# Substitutions in a minibinder against a DUF3052 family protein

An aspartate on a β-strand stands out in this site, an acidic side chain set between a helix and a stretch rich in lysine and arginine. It belongs to the target, a DUF3052 family protein from the Terrabacteria group, paired here with a 73-residue minibinder. All structures and binding effects below are computed predictions, not experimental observations.

Target sequence: MTAARDDRPSTRPLLDKLGVRPGMRVAVVGGFREDFLVLLRGRAAEVIDDPAGCDILLFAPEDRTELARVASLAASLRHDAALWIVRPRGSSAIGERETLAAGLEAGLVDVKVVHFSETHSAAKFVVRRRDR

Starting binder sequence: QNNLSEFADDRFYRVGDDYYFYSPYWGKVYEFIVIPLPDGRYRLRIPKPIDDDIFDIRYFYVTREELERLLQQ

Here is the predicted structure of the unmutated complex.
Amino acid sequence: MTAARDDRPSTRPLLDKLGVRPGMRVAVVGGFREDFLVLLRGRAAEVIDDPAGCDILLFAPEDRTELARVASLAASLRHDAALWIVRPRGSSAIGERETLAAGLEAGLVDVKVVHFSETHSAAKFVVRRRDR
Amino acid sequence: QNNLSEFADDRFYRVGDDYYFYSPYWGKVYEFIVIPLPDGRYRLRIPKPIDDDIFDIRYFYVTREELERLLQQ
């Protein structure tokens, strides 16, 4: 057992940490588990297919090559929307520096990081104020 | 004003190409990212822990000399 197993999550529900509120349009891209999708629908968020209409875009790249999609996803966002990139933690296939670089190159800036699950973290990216 | 006062109790250091800070308050070491800028300054991207599993990202823009002083603690 590592000390990392005792990094208990916040008492806040995951969707509160992600800022998902009832009535929001949430686009989901990538490999999300069904139990998360059920949780999302239970919050009375409208899960949609079109990133252009969303308030929140949740993106889970399945490997580092999928980080190339960040540019097109970012270009589709309204200026008041957020992109959350959900990636595995640690030394696994998709690193924090690569994720940050993809967001910055796409014209976004990260503002928050939360633990998504035991195995994943989520980084919140927003459109930079000078581009709004 | 772009000062690191909110991290005044923390100890910053480098190991090879990686950058870290120790928080006495949290009793943990965290990684931060240093990005060189075209004008010769550095952008410090520091994940400020606000809970066990929530970090607010802070950006600071420093000269090379300021970065070296930060790392010499």

In the starting model, binder strand 6 pairs with the target strand bearing this aspartate, Asp110, through backbone hydrogen bonds to Val111 and Val113. Other binder strands face the target's helical Glu96, Arg97 and Leu100. Each step makes substitutions in the running best, initially the starting binder.

## 1. I54V/D56E/I57R

The binder with I54V/D56E/I57R is expected to bind far less avidly than the running best. Along strand 6, Ile54 originally lies against target Val114 and nearby basic residues, Asp56 pairs with target Lys112, and Ile57 covers target Asp110 through Val113. The variant has no reliable pose. A charge in place of Ile57 may be costly, but its effect is not isolated.

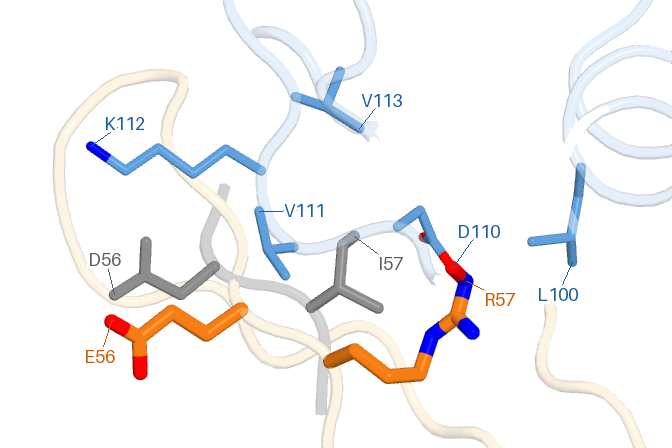
I57R and D56E near target Asp110 to Val113, with old side chains gray, new ones orange and target residues blue. In every panel, a dashed line is a polar contact in that particular model; the text follows the consensus of the predictions, so the two can differ.

## 2. D53W

D53W leaves the predicted interaction about the same and is not retained. This loop position loses its salt bridge to target Lys17 but keeps its packing on Pro9, Ser10 and His115 and its backbone hydrogen bond to His115. Binder Arg43 also approaches the like-charged target Arg128. The preserved contacts may matter more than the charge at position 53.

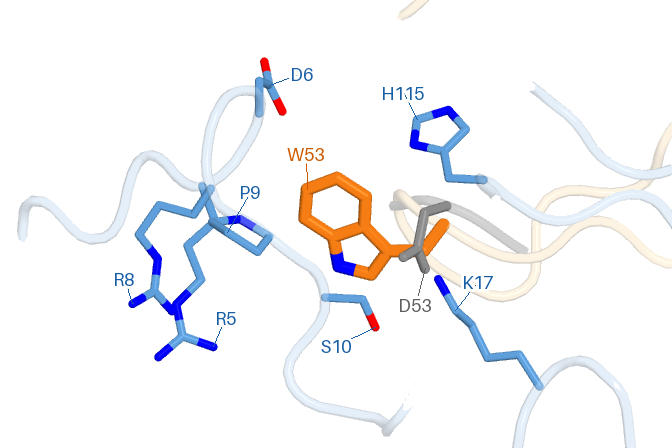
D53W beside target Pro9, Ser10, Lys17 and His115.

## 3. R45G

With R45G, the modelled interface is far worse than that of the running best. Arg45, on strand 5, bridges target Glu96 and Asp110 and rests on Leu100, whereas glycine makes no lasting contact. The binder shifts and its Arg43 pairs with target Asp110, apparently an inadequate replacement.

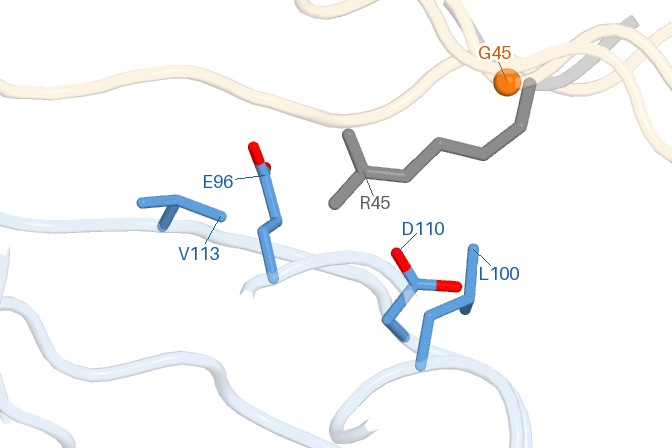
R45G with target Glu96, Leu100 and Asp110.

## 4. F32D/D51E/D52T

F32D/D51E/D52T yields a binder predicted to grip the target far less firmly. None of the original residues touches the target steadily, and the variant cannot be placed with confidence, so contacts do not explain the loss. Exchanging Phe32 for a charge might disturb the binder's own fold.

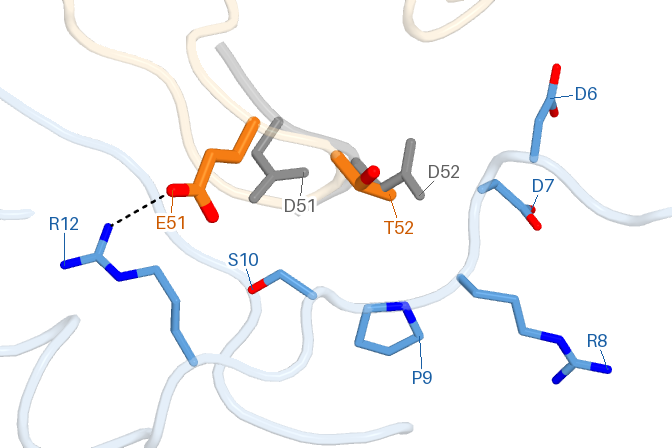
D51E and D52T near target Arg8, Pro9, Ser10 and Arg12.

## 5. R45Q/D53R/D56W

Predicted affinity for R45Q/D53R/D56W falls sharply. The original residues all form salt bridges with the target: Arg45 with Glu96 and Asp110, Asp53 with Lys17, and Asp56 with Lys112. No dependable complex emerges, plausibly because these complementary charges are removed or reversed together.

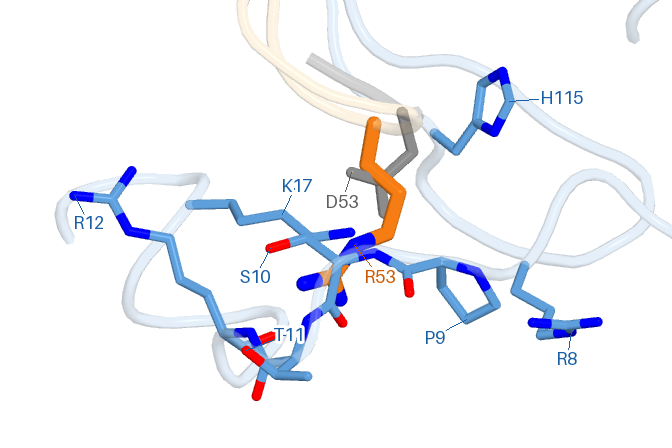
D53R, laid onto the earlier pose, near target Arg12, Lys17 and His115.

## 6. I33F

I33F is predicted to benefit binding and becomes the running best. On strand 4, phenylalanine meets the same target residues as isoleucine: Glu96, Arg97 and Leu100. Its ring probably covers the leucine and the aliphatic stems of the charged residues more fully. Elsewhere, binder Asp53 gains packing against target Lys17, while binder Tyr59 loses it against target Val109.

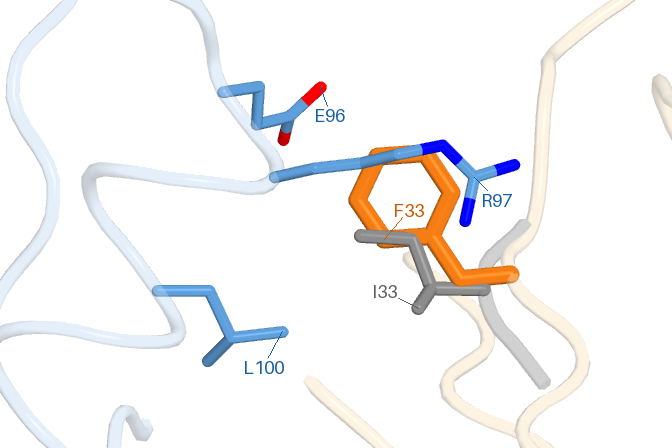
I33F against target Glu96, Arg97 and Leu100.

## 7. R45D

The R45D binder is expected to bind far less avidly than the running best, and its placement is uncertain. The substitution puts a carboxylate where arginine pairs with target Glu96 and Asp110, likely turning attraction into repulsion.

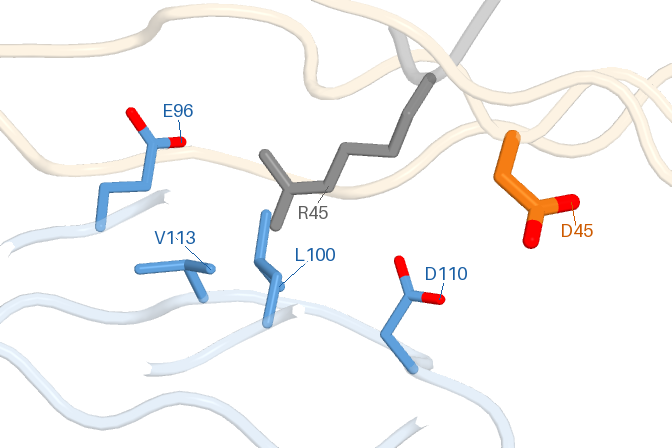
R45D with target Glu96, Leu100 and Asp110.

## 8. D52I/I54Q/I57G

D52I/I54Q/I57G greatly weakens the predicted interaction. Binder Asp52 only grazes the target, but Ile54 and Ile57 supply much of the packing along strand 6. Glycine removes a side chain and tends to destabilize strands, making I57G a plausible cause, although the variant gives no trustworthy pose to examine.

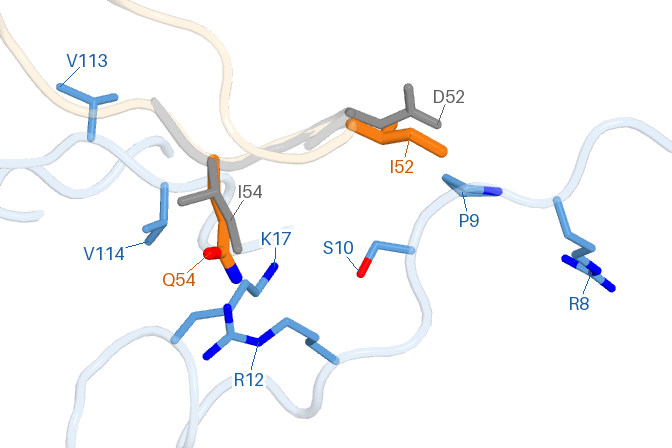
I54Q and D52I, laid onto the earlier pose, near target Pro9, Arg12, Lys17 and Val114.

## 9. Y59F

The computed interface for Y59F is worse than that of the running best. Tyr59, on strand 6, hydrogen-bonds to target Asp110, whereas phenylalanine lacks the hydroxyl and settles against Val109. That polar contact appears to outweigh the new packing and an added salt bridge from binder Glu31 to target Arg97.

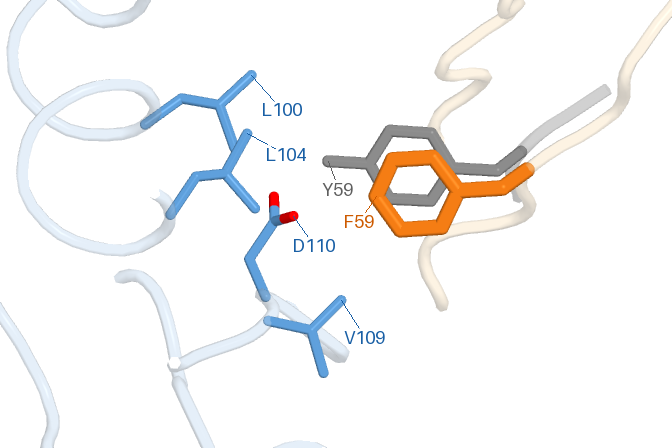
Y59F beside target Val109 and Asp110.

## 10. F33L/R45Y/Y59S

F33L/R45Y/Y59S gives a binder modelled to hold the target far less firmly. It gives up the Phe33 ring over the target helix, the Arg45 charge and the reach of Tyr59 toward target Asp110, and no clear binding mode remains. Steps 3 and 7 suggest that losing Arg45 could suffice.

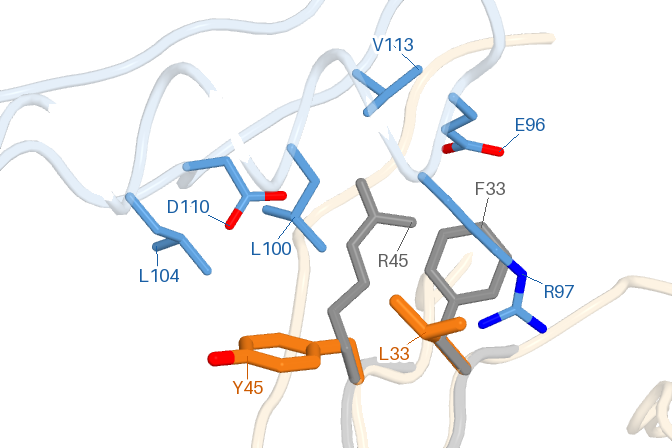
R45Y and F33L, laid onto the earlier pose, near target Glu96, Arg97, Leu100 and Asp110.

## 11. F33W/D51M/D56E

Predicted affinity for F33W/D51M/D56E stays about the same, and the running best is unchanged. Trp33 keeps the helix contacts and Met51 reaches target Arg12, but Glu56 loses the salt bridge to target Lys112. The pose shifts, and binder residues 53 to 55 each shed some packing. Gains and losses may cancel.

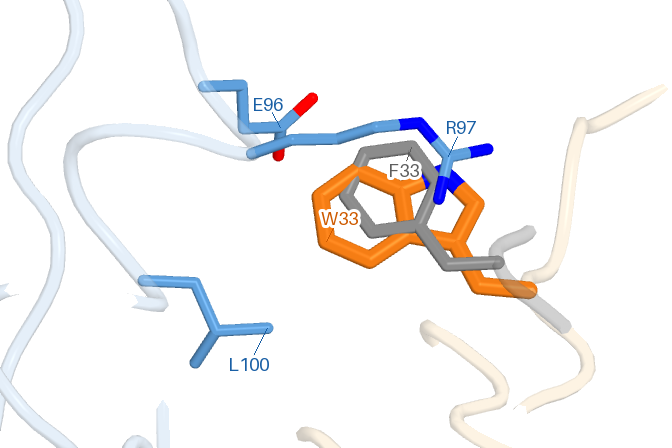
F33W against target Glu96, Arg97 and Leu100.

## 12. D51T/D52N/I54E

D51T/D52N/I54E is beneficial for predicted binding and joins I33F in the running best. Where Ile54 only packs, Glu54 forms salt bridges with target Arg12 and Lys112 while still lying against Lys17 and Val114. Thr51 packs against target Pro9 and Ser10, and Asn52 brushes Thr11. Binder Tyr25, Glu31 and Tyr59 gain contacts with target Arg8, Arg97 and Val109, respectively. Glutamate seems well suited to this basic patch, but the credit belongs to the set.

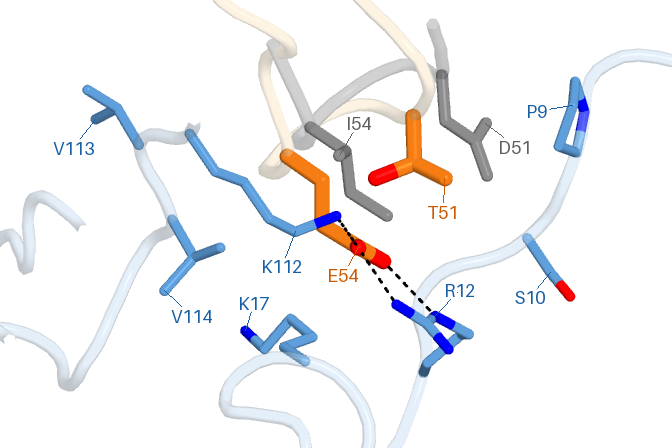
I54E and D51T with target Pro9, Ser10, Arg12 and Lys112.

## 13. R45Y/D53S/Y59F

With R45Y/D53S/Y59F, the binder is expected to bind far less avidly. The salt-bridging groups of Arg45 and Asp53 and the hydroxyl of Tyr59 all disappear, and no convincing pose is found. The result agrees with the single substitutions at positions 45 and 59, which face target Asp110.

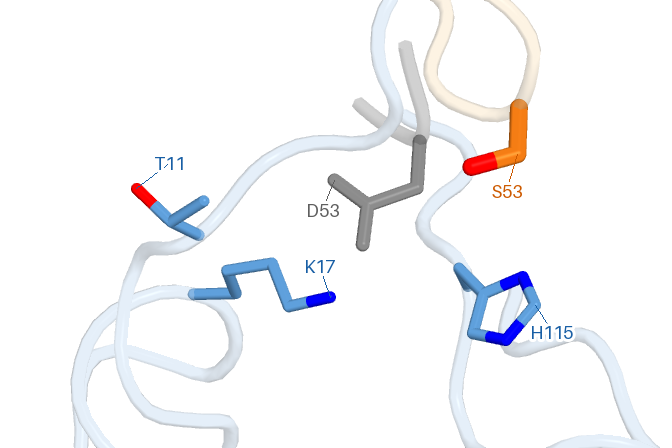
D53S near target Thr11, Lys17 and His115.

## 14. D17N/I57M/Y59P

D17N/I57M/Y59P weakens the modelled interaction. Met57 preserves the packing of isoleucine and its backbone bond to target Val111, and binder position 17 loses only a marginal contact with target Arg97. Pro59 no longer engages target Val109 or Asp110. Because proline also suits strands poorly, it is the likeliest cause.

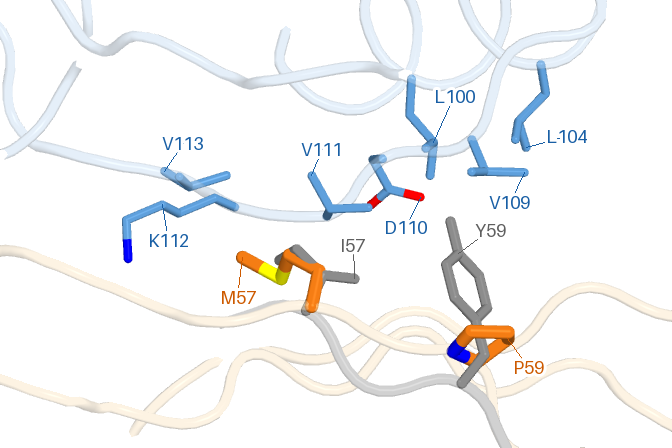
I57M and Y59P along target Val109 to Val113.

## 15. Y25Q/F33D/D53Q

The interface predicted for Y25Q/F33D/D53Q is far worse than that of the running best. Gln25 loses the tyrosine's packing on target Arg5 and Arg8, Asp33 trades helix packing for a salt bridge to target Arg97, and Gln53 makes only a hydrogen bond to target His115. In the shifted pose, binder Arg45 parts from target Glu96, and binder Glu54 switches from target Arg12 to Lys17. The new ion pairs apparently cannot replace what is lost.

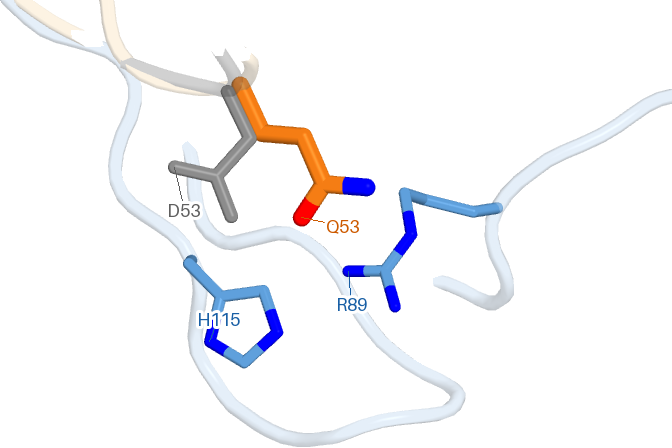
D53Q near target Arg89 and His115, with the old binder laid onto the new pose.

## 16. Y25R/E54K/F55V

Y25R/E54K/F55V yields a far looser predicted grip. Tyr25 and Glu54 face target arginines and lysines, so positive replacements are probably repelled, while valine offers less surface than Phe55 to target Val113. The variant's pose is too uncertain to confirm either explanation.

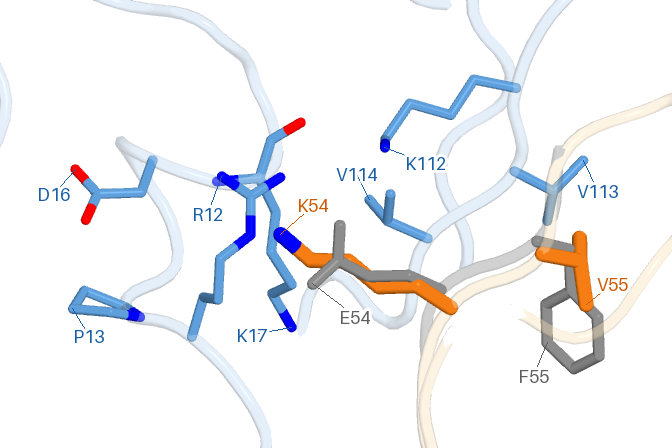
E54K and F55V, laid onto the earlier pose, near target Arg12, Lys17, Lys112 and Val113.

## 17. E31D

Predicted affinity for E31D is essentially unchanged, and the running best keeps Glu31. The shorter side chain on strand 3 loses its salt bridge to target Arg97 and sits near the like-charged Glu96. That bridge therefore seems to contribute little.

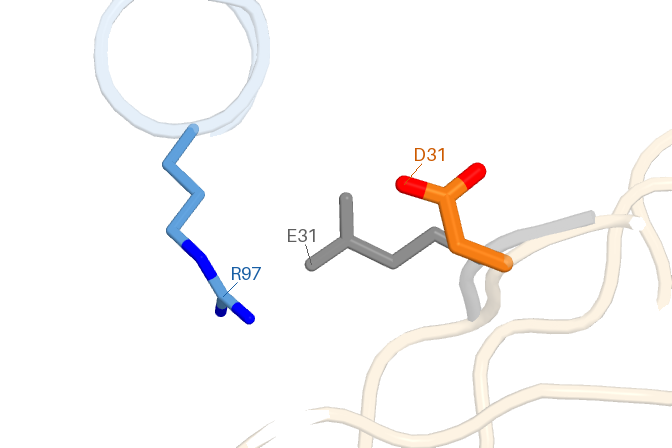
E31D beside target Arg97.

## 18. P24R/R45F/I57V

P24R/R45F/I57V is very harmful to predicted binding. Pro24 scarcely reaches target Met1, and valine trims the Ile57 side chain that lies along the target strand. Phenylalanine cannot reproduce the Arg45 salt bridges, probably the main loss, although no well-defined complex is obtained.

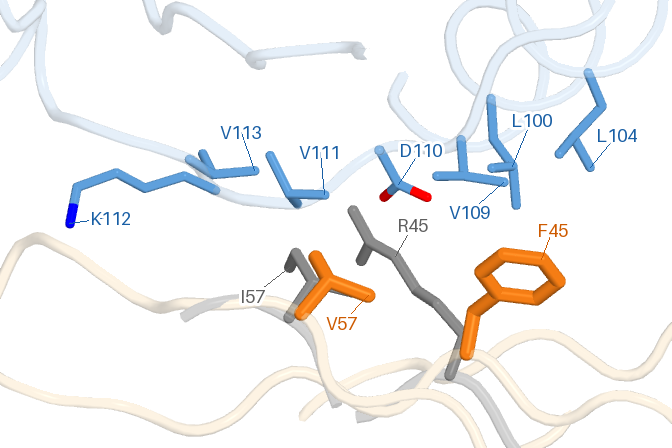
I57V and R45F near target Leu100 and Val109 to Val113.

## The final design

The overall best carries I33F/D51T/D52N/I54E, from steps 6 and 12. Its interface is confidently modelled, and its predicted binding is far better than that of the starting binder.

Final binder sequence: QNNLSEFADDRFYRVGDDYYFYSPYWGKVYEFFVIPLPDGRYRLRIPKPITNDEFDIRYFYVTREELERLLQQ

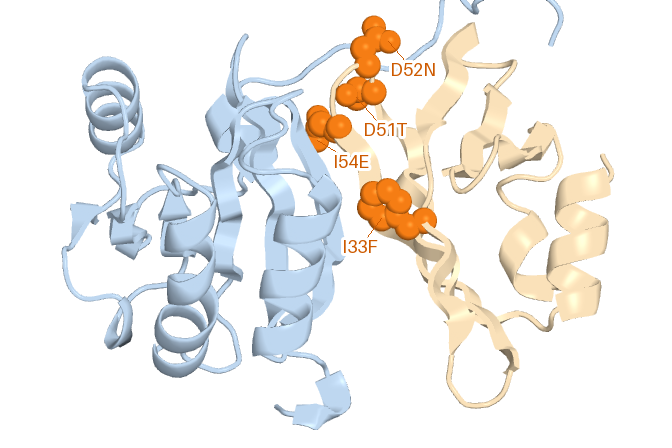
The final complex, with the target pale blue, the binder pale orange and side chains that differ from the start as orange spheres.

## What the target wants from a binder

The predictions favor a binder strand that pairs with the target backbone, with Ile57, Phe55 and the loop residue Asp53 bonding to target Val111, Val113 and His115, respectively. Around target Asp110, they favor arginine at binder position 45, which also reaches target Glu96, and tyrosine at 59 for its hydroxyl. Over the target helix, phenylalanine at 33 is preferred to isoleucine.

Evidence from combined substitutions is less direct. It points to a hydrophobic side chain at binder position 57, glutamate at 54 between target Arg12 and Lys112, and neutral polar residues at 51 and 52. Binder positions 31 and 53 can each lose a salt bridge at little predicted cost.

The models chiefly disfavor replacing Arg45, since every variant lacking it fares far worse, and they also penalize removing the Tyr59 hydroxyl. Positive charges facing the target's basic patch, aspartate at 32 or 33, and glycine or proline in the pairing strand occur only in losing combinations and are probably best avoided.